Designing a minibinder against a bacterial non-specific serine/threonine protein kinase

Target sequence: MVTATFRLRKVLMIEWIRFKSRKNRVFHLVNQNKVLKVFPEASLAEKEWRVLRQALERGVPVPKPLRLRKEQLWMEYIAGANLCDYLNACLDEKLIPTLSGWFVAFHRHAGQRHGDANLRNFILAGEKIYGVDFEETAPGDSILDLVQFACSVLDTEPMFTAAKYRFCQQFLCAYEEQMGTEIERLQFWQQVADLLRRKIAFRPEQALILKEEAIKIMNGKIV

Starting binder sequence: MDLDDDDIAETVSVAKILIEEAKEEDPELRVKDVFLKARRIRASGGYGSNSDDDDPLRTTLILVL

The two are predicted to dock like this:
């Protein structure tokens, strides 16, 4: 018998919260204040690990990657508001330079696009906006991130308001100024309309409004 | 309220990951019993997706040493 005058039984309590997502297995490790993300395969975890490390090295606001083990990735927990919830409650135009700046920094230094640039993949923490969820990151036309972002501004409640269209135009202007490029507005808005139409298959209850707004966009009624 | 089979399997998988991590940090850790308690909570914090996925699941893992 290994003897020590030791306490009787004690417990170790570990708590975690699975974030809302059918697709992603992402957990807030409450005690450690970290995020664990579990991928289907190790190669996918390694990919997101590399994206996060490269982005951090170049000063892009992303969660710090902490540990990689097989298909398991630990990273910093960013305490803040989901950007979708924040902007839909308060369409804060003061955030536009910071928002466009995130994409400029990511596009300029990573040579990649986020690939899933919806409002819900951004967290507002203090004065910084952090991008998360780099599963779809790939080489390609970085303008597609801006198309996805604009769609996510417009197609969440309150949907397709004049203020949201103005927000998107100001966002594009800020991106152009910071990146030193010019975005052809006709082509940009055609891509927005195309993306909205593709979303109908996934949102049949919104089919009418998505179809109507895509038509308005194609006819130039918002520009 | 009962968790579906996928929720249970995932919860057990995460528990195993966290137990293994705890044993790496403390090689003398001896676990006699394991209890899991889980419930749905209202969405909170900055993490989420645009999908109509289930509400977040909060799990407490209790290791009896």
């Amino acid at each position: 018998m290994v003897t020590a005058t030791f306490r009787l039984r004690k417990v170790l309590m570990i708590e975690w919260i699975r974030f809302k997502s059918r697709k992603n297995r992402v957990f807030h490790l409450v005690n450690q204040n970290k995020v664990l993300k579990v991928f289907p395969e190790a190669s996918l975890a390694e990919k997101e690990w590399r994206v996060l490390r490269q982005a951090l090295e170049r000063g892009v606001p992303v969660p710090k990657p902490l540990r990689l083990r097989k298909e398991q990735l630990w990273m910093e927990y960013i305490a803040g508001a989901n950007l979708c919830d924040y902007l839909n409650a308060c369409l804060d135009e003061k955030l536009i330079p910071t928002l466009s700046g995130w994409f400029v920094a990511f596009h300029r230094h990573a040579g990649q696009r986020h690939g899933d640039a919806n409002l819900r993949n951004f967290i507002l923490a203090g004065e910084k906006i952090y991008g998360v969820d780099f599963e779809e990151t790939a080489p390609g036309d970085s303008i597609l991130d801006l198309v996805q972002f604009a769609c996510s501004v417009l197609d969440t409640e309150p949907m397709f308001t004049a203020a949201k269209y103005r927000f998107c135009q100001q966002f594009l202007c800020a991106y152009e100024e910071q990146m030193g490029t010019e975005i052809e507005r006709l082509q940009f808005w055609q891509q927005v309309a195309d993306l909205l139409r593709r979303k109908i298959a996934f949102r049949p209850e919104q089919a009418l409004i998505l179809k109507e707004e895509a038509i308005k966009i194609m006819n130039g009624k918002i520009v | 309220m009962d968790l579906d089979d996928d929720d249970i399997a995932e919860t057990v998988s995460v528990a195993k990951i966290l137990i293994e991590e705890a044993k790496e940090e403390d090689p003398e850790l001896r676990v006699k019993d394991v209890f899991l308690k889980a419930r749905r909570i209202r969405a909170s914090g900055g993490y989420g997706s645009n999908s109509d996925d289930d509400d977040p699941l909060r799990t407490t893992l209790i290791l009896v040493l």

All structures and binding effects described here came from computation, and none was measured.

The first design changed the binder's glutamate 20 to arginine, asparagine 50 to lysine and leucine 61 to proline, and was predicted to weaken binding greatly. In the first helix, Arg20 replaced a salt bridge to target Arg69 with like charges at close range. In the second strand, Leu61 had paired its backbone with target Ile14, whereas proline, which lacks an amide hydrogen, held no lasting contact. Neither did Lys50, in a loop. The binder shifted, and the starting design remained the current lead.

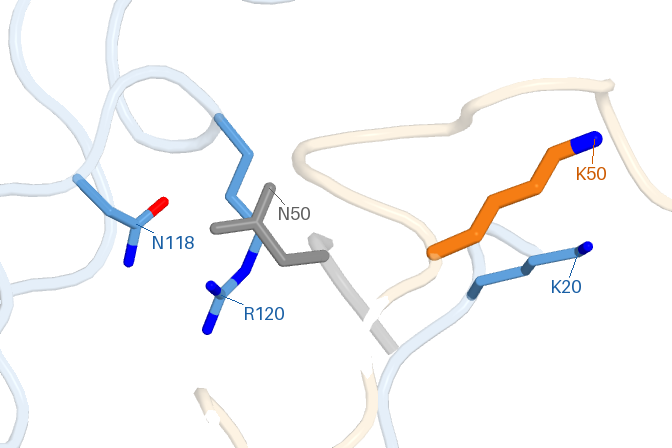
Asparagine 50 to lysine near target Lys20, Asn118 and Arg120, with the old side chain gray, the new one orange and target residues blue. Here and below, any dashes link polar atoms that lie close in one sampled model; only those that persist from model to model count as bonds in the text.

Aspartate 53 to glutamate, aspartate 54 to isoleucine and arginine 58 to asparagine were together computed to be neutral, and were not kept. In the loop, Glu53 traded contacts with target Ser21 and Arg22 for a salt bridge to target Arg120, and Ile54 gained a backbone hydrogen bond to target Lys20. On the strand, Asn58 reached target Glu15 with a hydrogen bond in place of a salt bridge. Binder Gly46 lost its backbone bonds, so gains and losses may have cancelled.

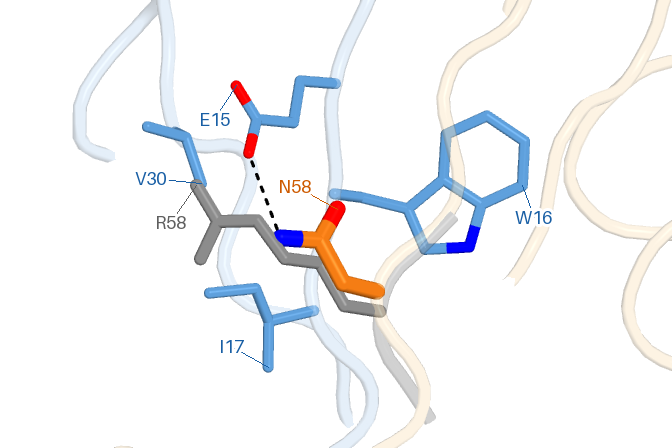
Arginine 58 to asparagine beside target Glu15, Trp16 and Ile17.

Next came isoleucine 17 to lysine, lysine 32 to leucine and glycine 48 to proline, a set computed to be strongly unfavorable. Lys17 gained a salt bridge to target Glu71 but gave up the isoleucine's contact with target Trp74. Leu32 only grazed the target, and Pro48 met target Val132. Lost nonpolar packing or a stiffened loop could have been responsible, and the current lead stood.

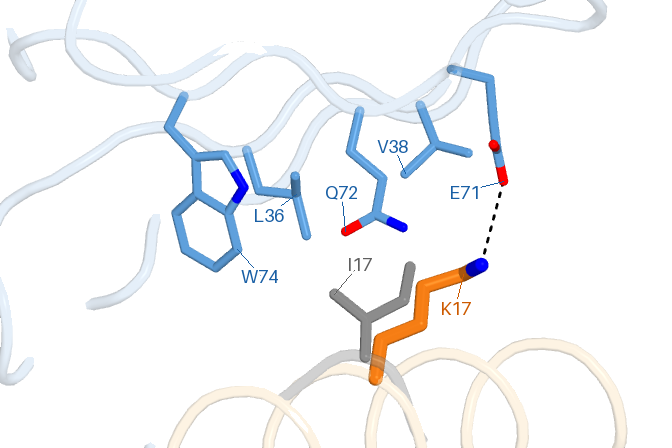
Isoleucine 17 to lysine among target Glu71, Gln72 and Trp74.

Arginine 42 to proline with tyrosine 47 to tryptophan was predicted to strengthen binding, and this design became the current lead. Both sat in the binder's long loop, where position 42 had no stable target contact before or after. Trp47 kept the tyrosine's contacts with target Phe19, Val35, Tyr77, Ile78 and Ile123, including the hydrogen bond to the Ile78 backbone, and also reached target Pro63, Met75 and Val132. The larger ring probably filled this hydrophobic pocket better, although the proline may have helped by shaping the loop.

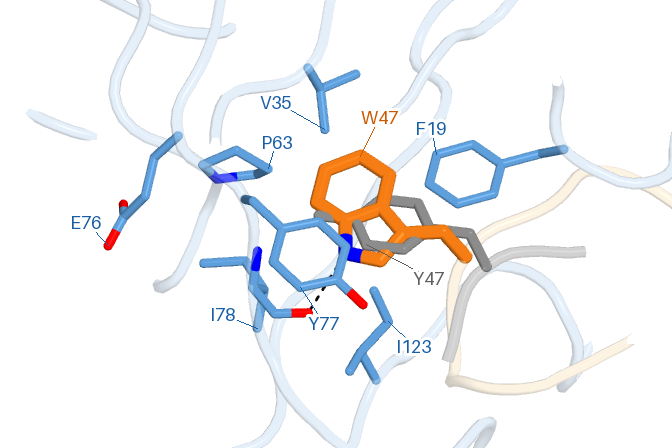
Tyrosine 47 to tryptophan among target Phe19, Val35, Pro63, Tyr77, Ile78 and Ile123.

Glycine 48 to proline, paired with asparagine 50 to lysine, was computed to be unfavorable and was dropped. Pro48 again touched target Val132, while Lys50 exchanged a hydrogen bond to target Asn118 for contact with target Arg22. Both designs containing Pro48 had fared poorly, suggesting that the loop needed glycine's flexibility beside the pocket.

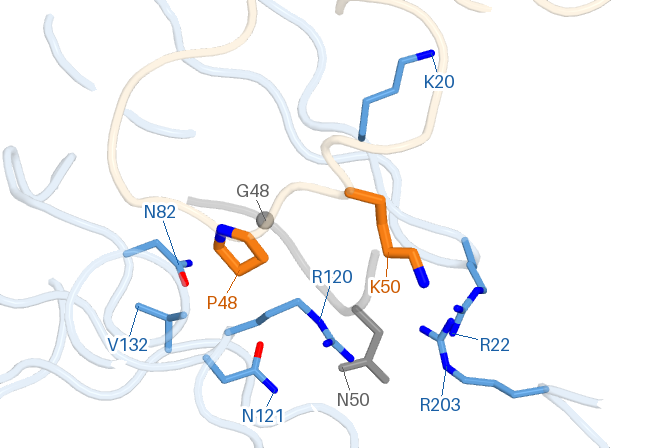
Glycine 48 to proline and asparagine 50 to lysine near target Lys20, Arg22, Arg120 and Val132.

Predicted binding was essentially unchanged by glutamate 21 to arginine with asparagine 50 to lysine. On the helix, Glu21 had formed a salt bridge to target Arg67 and hydrogen bonds to target Gln32 and Trp74; Arg21 simply lay against Arg67. Lys50 bonded to target Lys20 through a backbone hydrogen bond but sat near the positive target Arg120. The contacts did not explain why these like charges cost so little. The current lead was retained.

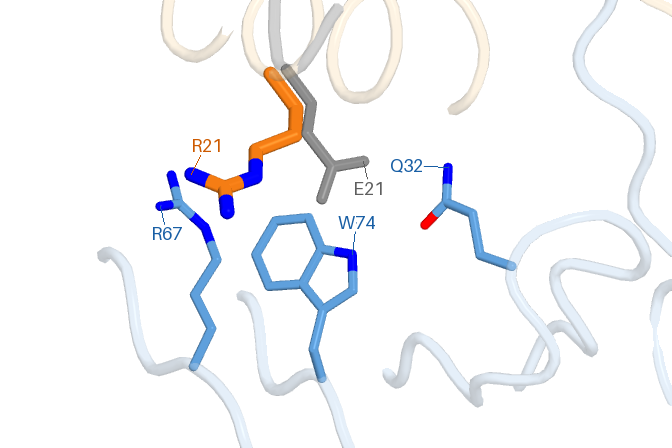
Glutamate 21 to arginine near target Gln32, Arg67 and Trp74.

Threonine 11 to valine, alanine 22 to threonine and asparagine 50 to lysine were computed to make little difference, and were not adopted. The two helix positions only brushed the target before and after. Lys50 lost the bond to target Asn118, which therefore seemed dispensable.

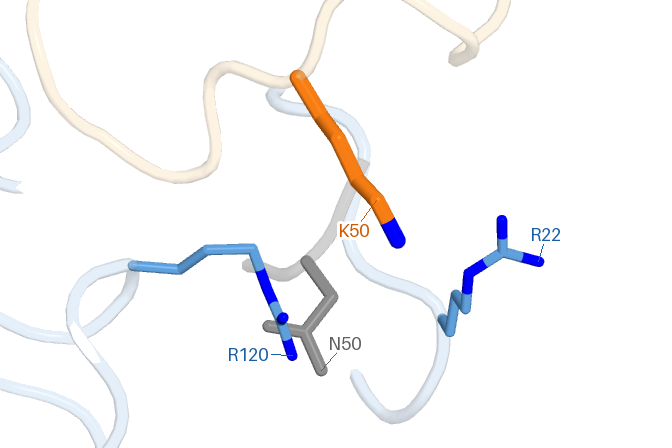
Asparagine 50 to lysine near target Arg22 and Arg120, with the old binder laid onto the new pose.

The design with alanine 15 to lysine, glycine 46 to asparagine and leucine 61 to aspartate was predicted to weaken binding severely and was discarded. It could not be placed reliably on the target, so its contacts were unknown. Ala15 had been peripheral, but Gly46 had made backbone bonds to target Gly80 and Asn82, and Leu61 had rested against target Ile14 and Trp16. A side chain in that close-fitting loop, or a charge on that nonpolar patch, could each have been disruptive.

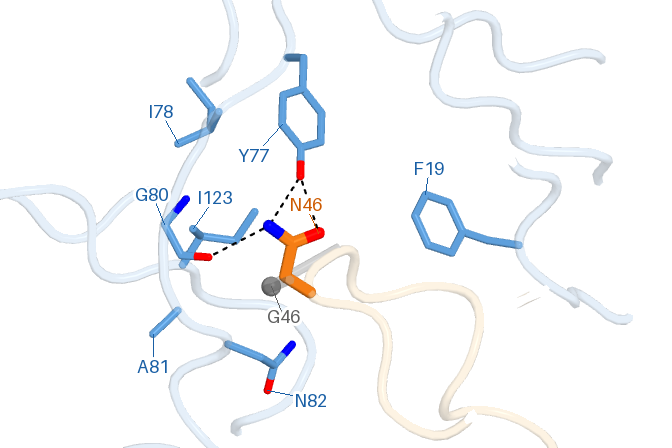
Glycine 46 to asparagine near target Gly80, Ala81 and Asn82.

A large unfavorable effect was computed for tryptophan 47 to isoleucine with arginine 58 to tryptophan. Ile47 kept only target Phe19 from the whole pocket, and being unable to donate a side-chain hydrogen bond, it made none to target Ile78. Trp58 lost contact with target Glu15 and Ile17, and the binder shifted. The underfilled pocket was a likely cause, though it was not tested alone. Neither edit was kept.

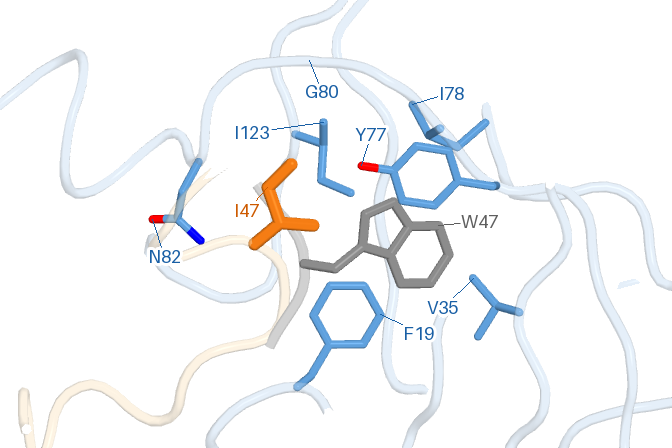
Tryptophan 47 to isoleucine among target Phe19, Val35, Tyr77, Ile78 and Ile123.

Leucine 18 to tyrosine, leucine 57 to aspartate and leucine 61 to serine were predicted to weaken binding sharply, leaving the current lead in place. The binder took a different pose, in which positions 57 and 61 no longer paired with target Arg18 and Ile14, and Tyr18 on the helix had left target Trp16 and Leu29. All three replacements of Leu61 had now accompanied large losses, consistent with a need for a hydrophobic residue that suits a strand.

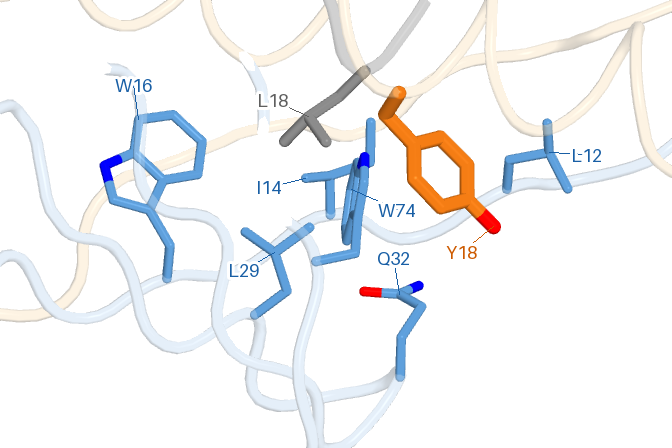
Leucine 18 to tyrosine near target Leu12, Ile14, Trp16, Leu29 and Gln32.

Three helix edits, glutamate 10 to glutamine, leucine 18 to tyrosine and glutamate 24 to asparagine, were computed to be unfavorable and were set aside. Here Tyr18 kept the leucine's contacts with target Ile14, Trp16 and Leu29, though binder Glu21 lost its hold on target Trp74. Gln10 gave up salt bridges to target Arg18 and Arg25, and Asn24 those to target Arg67 and Arg69. Removing two acids from an arginine-rich face plausibly contributed.

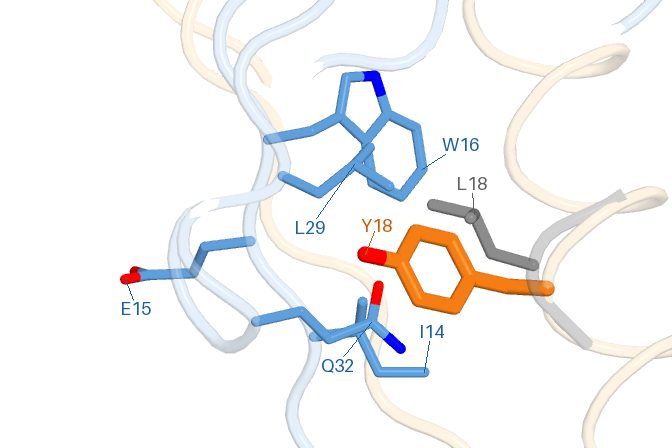
Leucine 18 to tyrosine beside target Ile14, Trp16 and Leu29.

Binding was predicted to weaken greatly with valine 14 to alanine, glutamate 21 to proline and aspartate 54 to glutamate. Ala14 still touched target Trp16 and Phe27, and Glu54 moved a salt bridge from target Arg22 to Lys20. Pro21 lost the glutamate's polar bonds, but arginine had been tolerated there, so a distorted helix or poorer packing by the small alanine seemed likelier causes. Binder Gly46 and Trp47 also lost their hydrogen bonds. The current lead held.

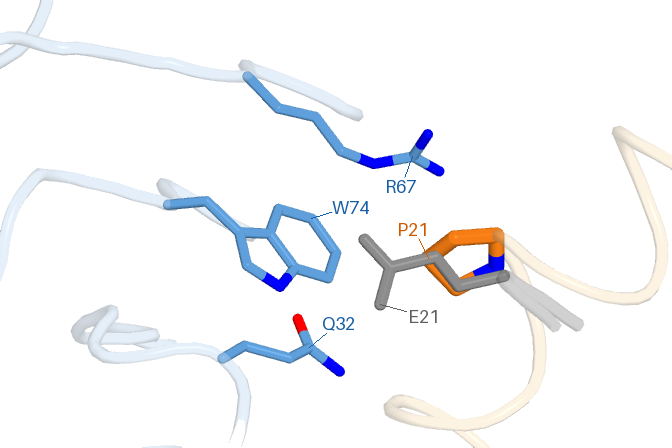
Glutamate 21 to proline near target Gln32, Arg67 and Trp74.

Glutamate 10 to glutamine with leucine 63 to tyrosine was computed to be highly unfavorable and was not carried forward. Gln10 replaced its salt bridges with a hydrogen bond to target Arg25. Tyr63 kept the strand pairing with target Leu12 and added contact with target Ile14. Farther away, binder Gly46 and Trp47 lost their bonds to target Gly80 and Ile78. The bulkier ring may have displaced the binder, but the local contacts did not account for so large an effect.

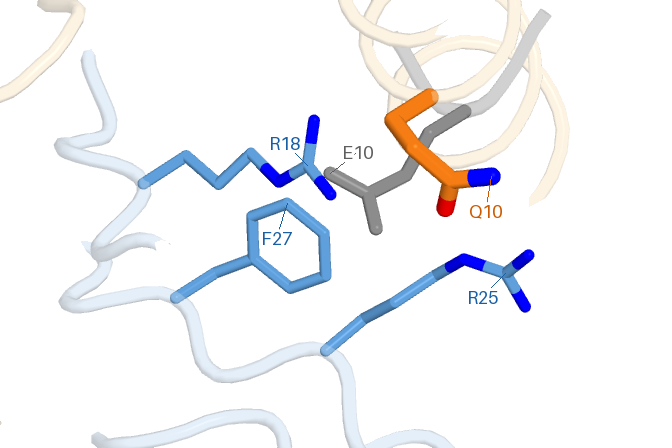
Glutamate 10 to glutamine beside target Arg18, Arg25 and Phe27.

Alanine 22 to threonine, serine 49 to aspartate and aspartate 52 to serine were predicted to strengthen binding, making this design the current lead. Thr22 remained marginal, as in its earlier neutral appearance. Asp49 kept the serine's hydrogen bond to target Ser21 and added backbone pairing with target Lys20, while Ser52 traded a bond to Lys20 for contact with target Ser21 and Arg22. Binder Gly48 and Asn50 gained backbone bonds to target Arg120 and Lys20, respectively. Moving the acid probably seated the loop better on this basic surface, though no edit was isolated.

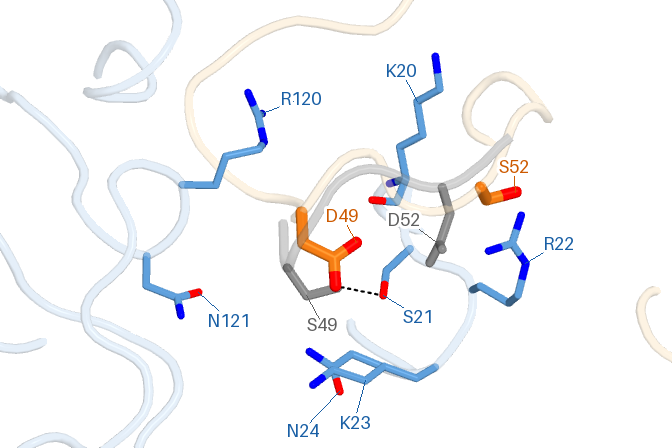
Serine 49 to aspartate and aspartate 52 to serine near target Lys20, Ser21, Arg22 and Arg120.

No appreciable change was computed for valine 31 to isoleucine with arginine 58 to lysine, and the current lead stayed. Loop position 31 made no lasting target contact either way. Lys58 kept its contact with target Ile17 but lost the salt bridge to target Glu15, which again appeared optional.

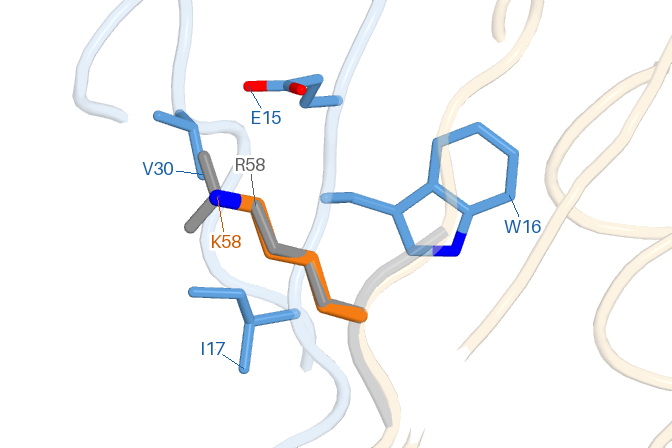
Arginine 58 to lysine beside target Glu15, Trp16 and Ile17.

Combining glutamate 21 to arginine with arginine 58 to lysine also left predicted binding about level, and neither edit was adopted. The salt bridges to target Arg67 and Glu15 both disappeared, but Arg21 still lay against target Trp74 and Lys58 against target Ile17. Packing may have mattered more than charge pairing at these positions.

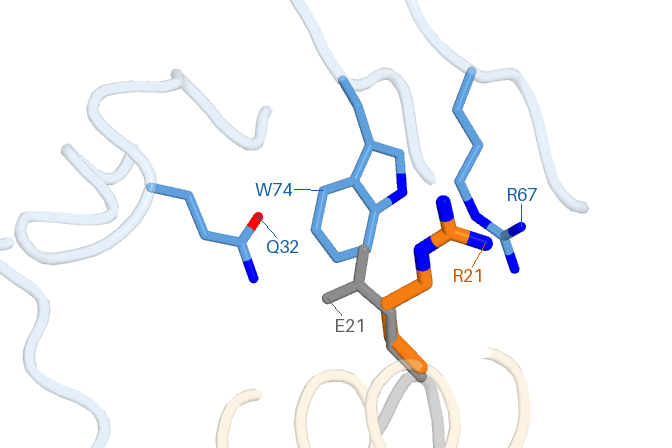
Glutamate 21 to arginine beside target Gln32, Arg67 and Trp74.

Glutamate 21 to arginine with proline 56 to serine was predicted to weaken binding and was dropped. Arg21 made the same contacts as in the preceding design, and position 56 only skimmed target Ile17 and Arg18 before and after. However, binder Gly48 and Asn50 lost their backbone bonds to target Arg120 and Lys20. Since Arg21 had twice been tolerated, the proline may have been holding the loop in shape.

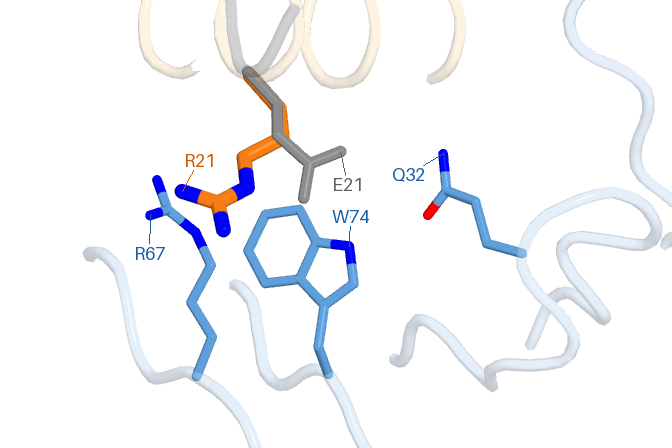
Glutamate 21 to arginine with target Gln32, Arg67 and Trp74.

The best design overall carried alanine 22 to threonine, arginine 42 to proline, tyrosine 47 to tryptophan, serine 49 to aspartate and aspartate 52 to serine. It was predicted to bind more strongly than the starting design, with a confidently modelled interface.

Final binder sequence: MDLDDDDIAETVSVAKILIEETKEEDPELRVKDVFLKARRIPASGGWGDNSSDDDPLRTTLILVL

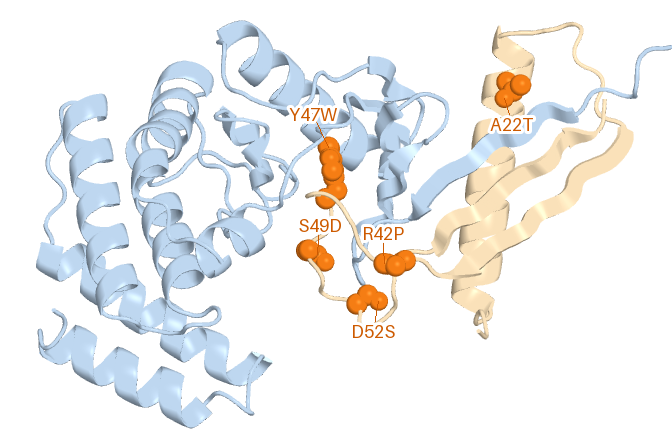
The final complex, with the target pale blue, the binder pale orange and side chains that differ from the start as orange spheres.

Across these designs, most of which mixed several edits, the predictions favored three features. One was a binder strand running from Leu57 toward Leu65, paired with the target backbone from Arg18 to Lys10, with leucine kept at 61 and 63. Another was a large aromatic hydrogen-bond donor at binder position 47, preferably tryptophan, in the pocket around target Phe19, Val35 and Ile78. It was best flanked by glycines at 46 and 48, with Asp49, Ser52 and Pro56 in the loop that followed. The third was a helix presenting nonpolar Val14, Ile17 and Leu18 to target Trp16, Phe27, Leu29 and Trp74, with acids at 10, 20 and 24 facing target arginines.

The salt bridges from binder positions 21 and 58 appeared expendable. The predictions argued against designs with proline at 21, 48 or 61, a polar residue at 61, a smaller aliphatic residue at 47, or a lysine in place of Ile17.